The binder covers a patch of helices, strands and loops on a 3-keto-disaccharide hydrolase domain-containing protein from Acidobacteriota, where charged and polar side chains mix with aromatic and aliphatic ones. The binder is a nanobody, and both chains are numbered sequentially. All structures and binding effects here are computed, not measured.

Target sequence: MYKIAIALLLTLPFGFAADEAGFTPLFDGKTLNGWKLVGGHGPGYVVQEGKIVCPADGGGNLFTEKEFGNFAFRFEFKLTPGANNGIGIRAPYEGDAAYQGMEIQILDDGDKVYQGKIRPEQYHGSVYDVIPARTGYRKPVGEWNEEEIVADGRRIKVTLNGVIILDADLSIVKEPQVLAHHPGLARTAGHIGFLGHGSLVEFRNIRVKPLP

Starting nanobody, the initial parent: QVQLVESGGGLVQAGGSLRLSCAASGSSFSSLAMGWYRQAPGKQRELVAAIGDMGDTNYADSVKGRFTISRGNAKNTVYLQMNSLSVEDTAVYYCAAGYVKRPEYLRKPGYVGYWGQGTQVTVSS

Predicted complex (target, then binder):
């Protein structure tokens, strides 16, 4: 009996069940209920065919109304050539989330417009301006990517298309100028959001798991 | 600490051009928005131009098409190329930077964290 109970635990489809256990949708596929647009212009963000779309002539910051402490956040995104957006985490509504919270970069960083012009901490998946991510794991422009961002105390982990591209302890950031420029690194809670930057970017399958 | 030092101001005839430079000292500023404000005698200080982390720009309507902001990534420097100058461009020009990456945030002086001392630009008829 006890071995059967242990074997039952081991024979569960471990990868599939663990992948979604405790996740709840943040996007209902039809409305922006539960989201707040801050600094919007043009059409802002729109819902199309089960997607949140940041139009090139729209944007702003589209934040969750709820604040989150520790979490795992999962989403899919599709880029256009040279596209730029970002995921604000532990962010207040006010100010630039990259500094007043944190930004996990969303960028078509392989585009020639960026070649020789940006630093490693500005590439896709980085804690923007703070900690670089590994590169080379995005799908081509026009294809969907899958990403997970974990914020758990001082740990930030970014997984892109099944590959861990960043797993860092924020406590390693000691440089006084970096700390002075990034007061958001000290935050333990805030909103999660999409940070518009003048590019067409599509998002779908957006869900969150609070962590203790 | 962070310092912003302007240069390139002076006297220029109407229709002429001038290039302002602002050197930032300290750590890298390539991830911050930087820009230029100006204040003419008896007027409020106003944003002239700003440039963001990815090179995106924002201009006052009065200078659009005549002024170009740019930055040197390796030099921690921001530039303002001023063409087709007129007497109305006479002002003290101030370099500005803030803990923001998008240039539109610098339209609000409260987001400016650092100011230079200013450089005089005088346009004569």

## Variant 1: Y105F

Problem: What happens when Y105F removes a hydroxyl from CDR3?

Solution: Predicted binding is essentially unchanged, and the parent stays. Phe105 loses the tyrosine's hydrogen bond to target Asn61 but still rests against target Gly95 and Asp96, so the hydroxyl appears dispensable.

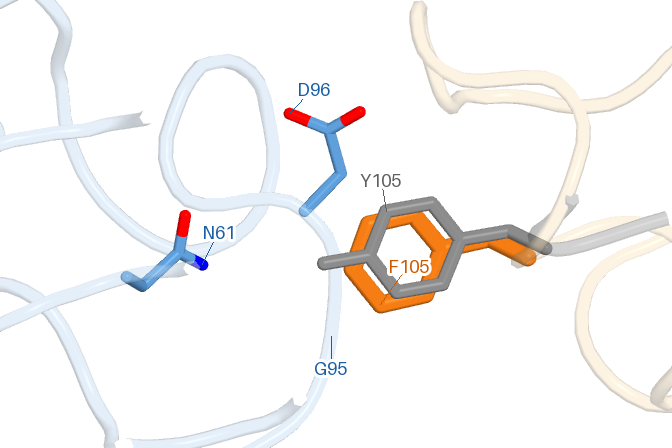
Y105F, with the old side chain gray, the new one orange, and target Asn61, Gly95 and Asp96 blue. Dashes in these pictures mark polar contacts in a single prediction; only those that persist from model to model count as bonds in the text.

## Variant 2: S28T

Problem: S28T adds a methyl group in CDR1. Does it matter?

Solution: The variant is a better predicted binder and becomes the parent. Ser28 only grazes target His181, and Thr28 makes no lasting contact. Elsewhere, some contacts disappear, while binder Tyr99 gains packing against target Tyr99 and a hydrogen bond to target His181. The benefit may be indirect.

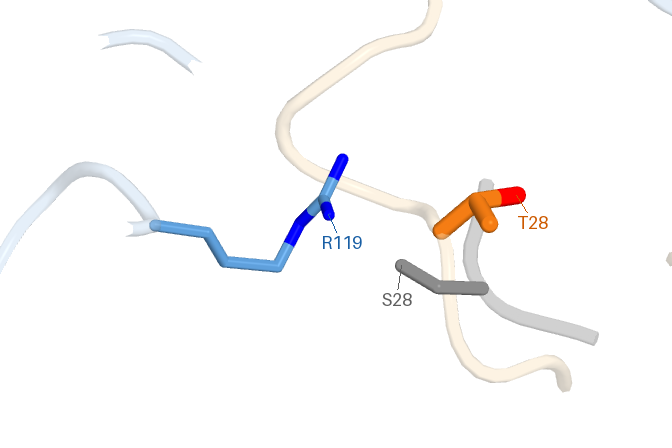
S28T, shown with target Arg119.

## Variant 3: M54F

Problem: How does CDR2 take the aromatic ring of M54F?

Solution: Predicted stability hardly moves, so Met54 stays. Phe54 keeps methionine's contacts with target Leu107, Tyr114 and Ile118 and adds target Asn84 and Gln122. This hydrophobic patch seems to accept either large nonpolar side chain.

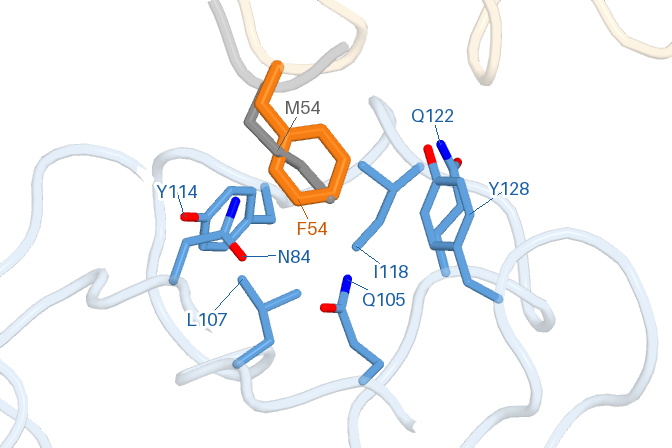
M54F among target Asn84, Leu107, Tyr114, Ile118 and Gln122.

## Variant 4: M54S

Problem: What if M54S puts a small polar residue there?

Solution: The edit is predicted to destabilize the complex greatly and is dropped. The variant cannot be placed reliably on the target. Serine is probably too short and polar to replace methionine against target Leu107, Tyr114 and Ile118.

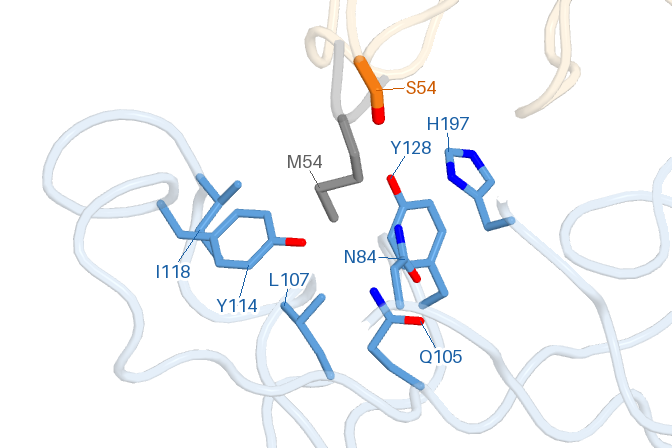
M54S, with target Leu107, Tyr114 and Ile118.

## Variant 5: M54H

Problem: How does the polar ring of M54H compare with methionine?

Solution: It gives a poorer predicted binder, and Met54 remains. His54 touches target Tyr114 and His197 and hydrogen bonds to the latter's backbone, but leaves target Leu107 and Ile118. The new bond apparently does not repay the lost hydrophobic packing.

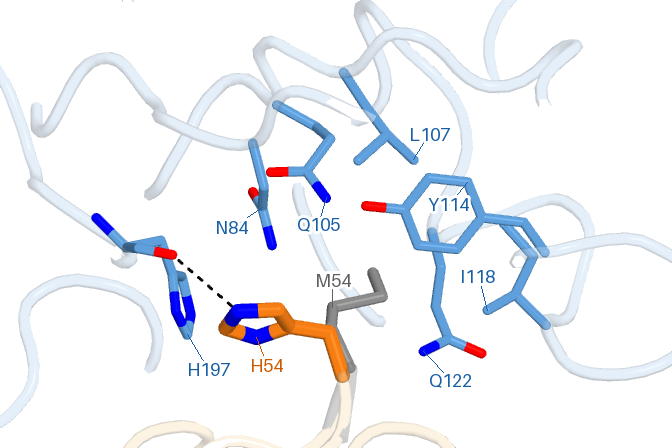
M54H, with target Leu107, Tyr114, Ile118 and His197.

## Variant 6: Y99N and V100I

Problem: What follows from pairing Y99N and V100I in CDR3?

Solution: The result is a much poorer predicted binder, and neither edit is kept. In the parent, binder Tyr99 lies against target Tyr99 and His181, hydrogen bonding to the histidine, while binder Val100 meets target Asp96. The variant has no dependable binding geometry. Losing the ring is a plausible cause, but the edits are not separated.

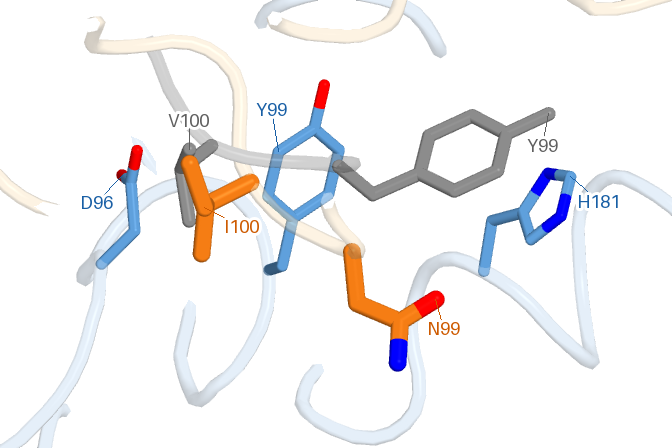
Y99N and V100I, with target Asp96, Tyr99 and His181.

## Variant 7: D56N

Problem: D56N turns a CDR2 carboxylate into an amide. What is the effect?

Solution: It is predicted to stabilize the complex greatly and joins S28T in the parent. Where Asp56 only brushes target His197, Asn56 hydrogen bonds to it. The backbones of binder Ser31 and Arg102 also gain bonds to target Tyr128 and Asp96, respectively, suggesting better seating across all three loops.

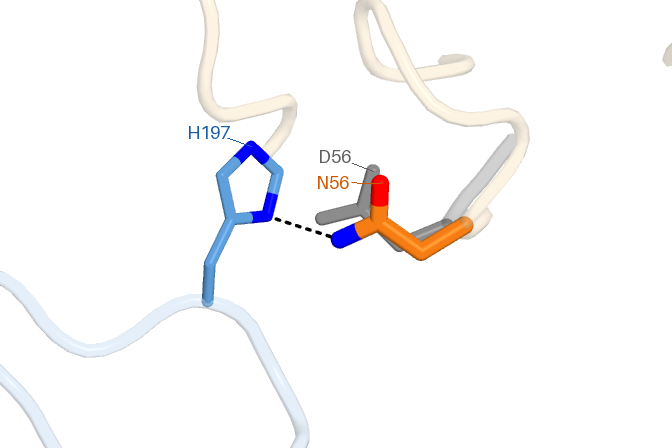
D56N beside target His197.

## Variant 8: S30A and Y105V

Problem: How do S30A in CDR1 and Y105V in CDR3 fare together?

Solution: The pair is predicted to destabilize the complex and is set aside. Ala30 loses serine's hydrogen bonds to target Arg119 and Gln122. Val105 still touches target Gly95 but gives up tyrosine's hydrogen bonds and its packing against target Asp96. Either edit could be responsible.

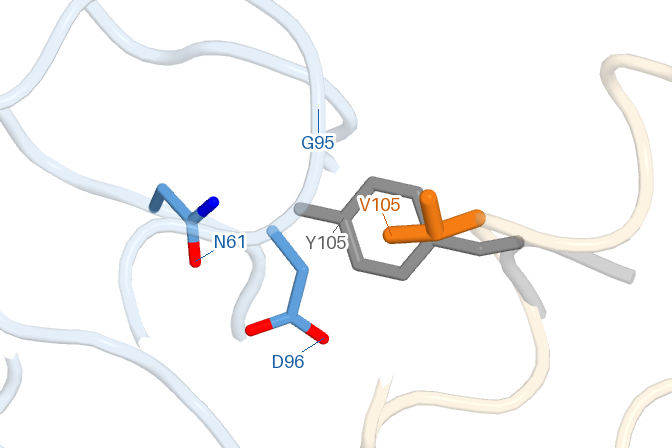
Y105V, with target Asn61, Gly95 and Asp96.

## Variant 9: T28Q and Y99Q

Problem: What if T28Q and Y99Q place glutamines in CDR1 and CDR3?

Solution: This is a far poorer predicted binder, so the parent stands. Binder position 28 makes only marginal contact either way. Gln99 scarcely reaches target Tyr99, whereas the tyrosine it replaces presses against both that residue and target His181, making Y99Q the likelier cause.

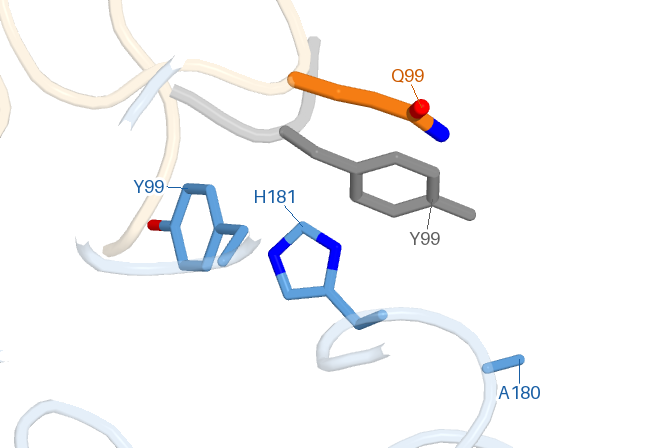
Y99Q, with target Tyr99, Ala180 and His181.

## Variant 10: Y99A

Problem: What does Y99A do by itself?

Solution: It is predicted to destabilize the complex severely and is discarded. Ala99 loses target His181 and only skims target Tyr99, and CDR1 backbone bonds to target Gln122 and Tyr128 disappear. This single edit suggests that the aromatic ring is an anchor, consistent with both paired variants that remove it.

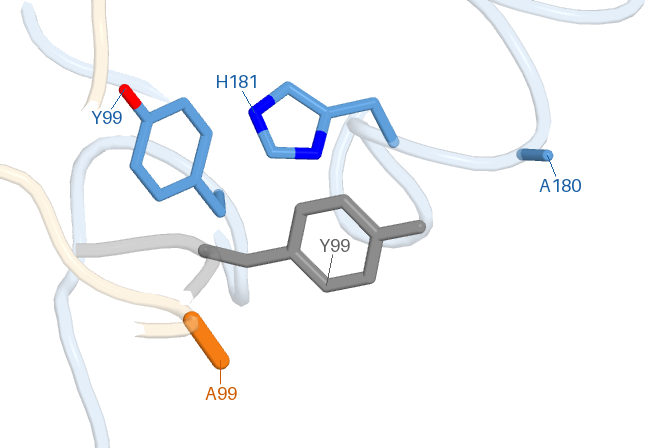
Y99A, with target Tyr99, Ala180 and His181.

## Variant 11: K101A

Problem: K101A trims a CDR3 lysine to a methyl group. What results?

Solution: The variant is a much poorer predicted binder, and Lys101 stays. The lysine runs along target Ala98 and Tyr128 and forms a salt bridge with target Glu103. With alanine, no reliable complex emerges, probably because both reach and charge are gone.

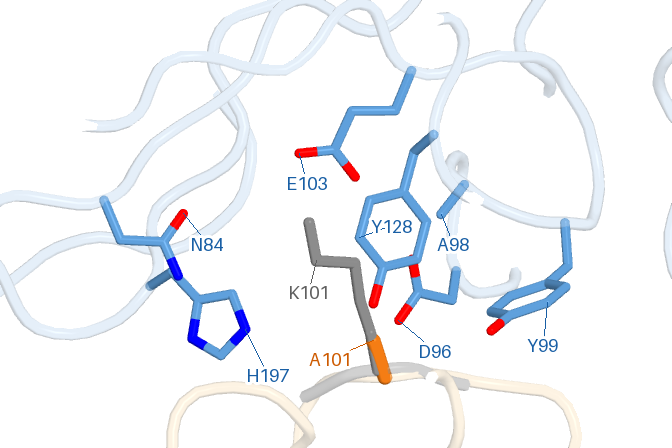
K101A laid onto the parent's pose, with target Ala98, Glu103 and Tyr128.

## Variant 12: K101D

Problem: And if K101D reverses the charge?

Solution: Strong destabilization of the complex is predicted, and the parent is retained. The binder's placement is again uncertain. Aspartate cannot replace the salt bridge to target Glu103 and would likely be repelled by it.

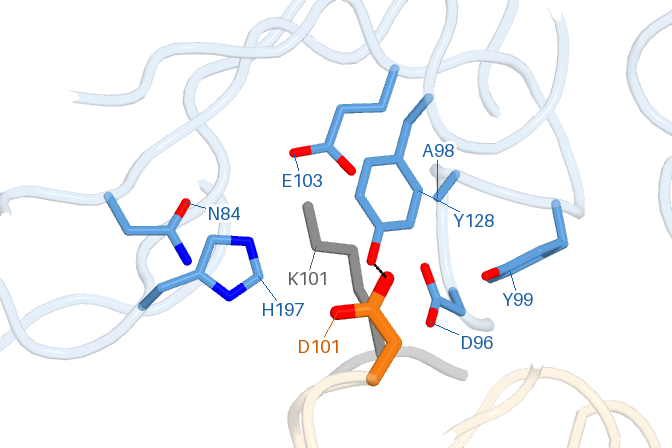
K101D, with target Asp96, Glu103 and Tyr128.

## Variant 13: N56E

Problem: How does CDR2 respond to the longer, acidic side chain of N56E?

Solution: The edit makes a poorer predicted binder and is not kept. Glu56 still hydrogen bonds to target His197 and adds packing there, but binder Asp53 loses its bond to that histidine, and binder Arg102 its backbone bond to target Asp96. The extra length may disturb the surrounding fit.

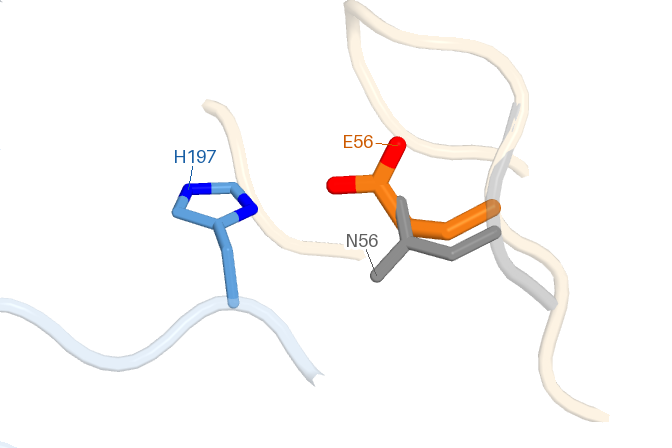
N56E beside target His197.

## Variant 14: T28D and S31R

Problem: What happens when T28D and S31R bring opposite charges into CDR1?

Solution: Together they are predicted to stabilize the complex, and both enter the parent. Asp28, like Thr28, hardly meets the target. Arg31 trades serine's hydrogen bonds to target Tyr99, Arg119 and Tyr128 for salt bridges with target Glu121, Asp129 and Glu175. It lies near the positive target Arg119, which gains a salt bridge with binder Asp53. Charge pairing plausibly explains the gain, though neither edit is tested alone.

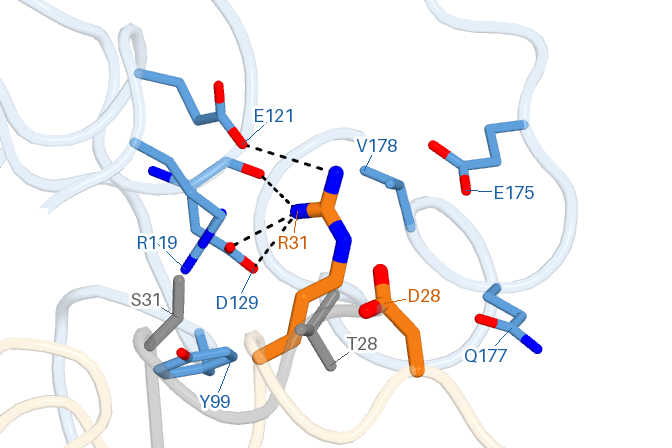
S31R and T28D, with target Arg119, Glu121, Asp129, Glu175 and Gln177.

## Variant 15: K101N and R102L

Problem: What comes of neutralizing two CDR3 residues with K101N and R102L?

Solution: The pair yields a far poorer predicted binder and is dropped. In the parent, Lys101 and Arg102 both form salt bridges with target Glu103, and Arg102 hydrogen bonds to the backbone of target Leu195 and Gly196. The variant finds no convincing placement, presumably for lack of this network, though each edit's share is unknown.

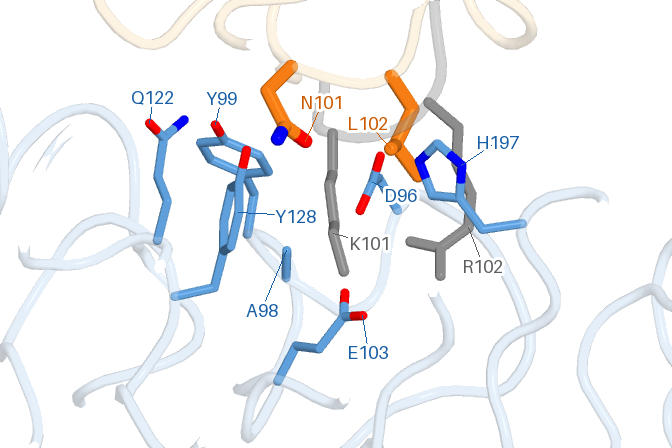
K101N and R102L laid onto the parent's pose, with target Asp96, Glu103, Tyr128 and His197.

## Variant 16: N56D and G113D

Problem: N56D restores the CDR2 aspartate, and G113D adds one in CDR3. How does the pair do?

Solution: The variant is a better predicted binder, and both edits are kept. In this parent Asn56 only grazes target His197, whereas Asp56 hydrogen bonds to it and packs against it. Binder position 113 has no persistent contact before or after. The contrast with variant 7 may reflect the altered CDR1 or an indirect effect of Asp113; the contacts cannot decide.

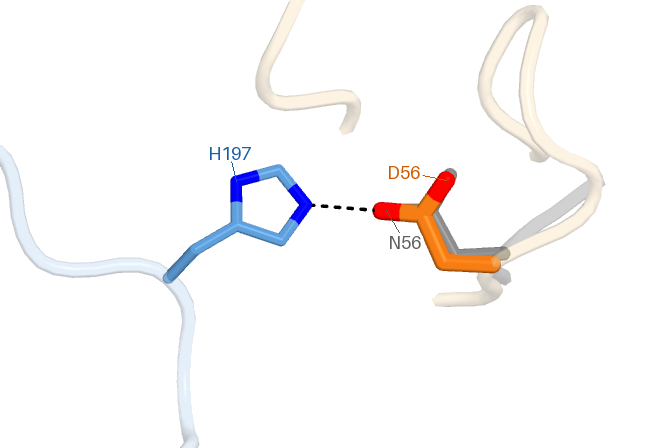
N56D beside target His197.

## The resulting design

Variant 16 is the best overall and a far better predicted binder than the start, with a confidently modelled interface. Its net edits are S28D, S31R and G113D.

Final sequence: QVQLVESGGGLVQAGGSLRLSCAASGSDFSRLAMGWYRQAPGKQRELVAAIGDMGDTNYADSVKGRFTISRGNAKNTVYLQMNSLSVEDTAVYYCAAGYVKRPEYLRKPGYVDYWGQGTQVTVSS

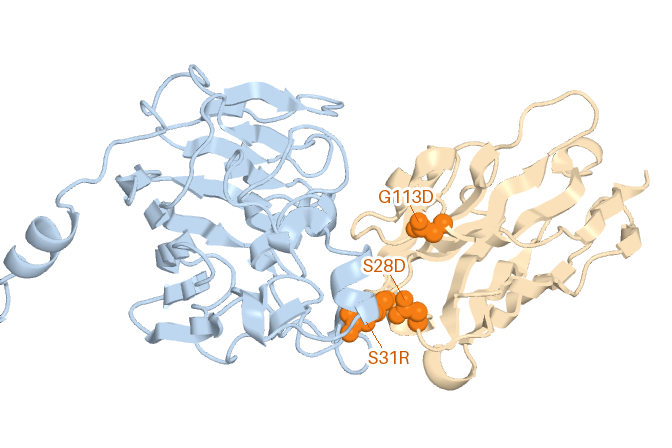
The whole final complex, with the target pale blue, the binder pale orange and side chains that differ from the start as orange spheres.

## What this target wants

In CDR3, the predictions favor tyrosine at binder position 99, against target Tyr99 and His181, and long positive side chains at 101 and 102, facing target Glu103. Only Lys101 of that pair is tested alone. Binder position 105 accepts tyrosine or phenylalanine.

In CDR2, they favor a large nonpolar residue at 54 for target Leu107, Tyr114 and Ile118. Binder position 56 suits a short hydrogen bonding partner for target His197, asparagine or aspartate depending on context. In CDR1, they favor Arg31 facing the target's acidic cluster, tested only alongside Asp28.

They disfavor removing the ring at binder position 99, removing or reversing the charge at 101, serine or histidine at 54, glutamate at 56, and Ala30 combined with Val105.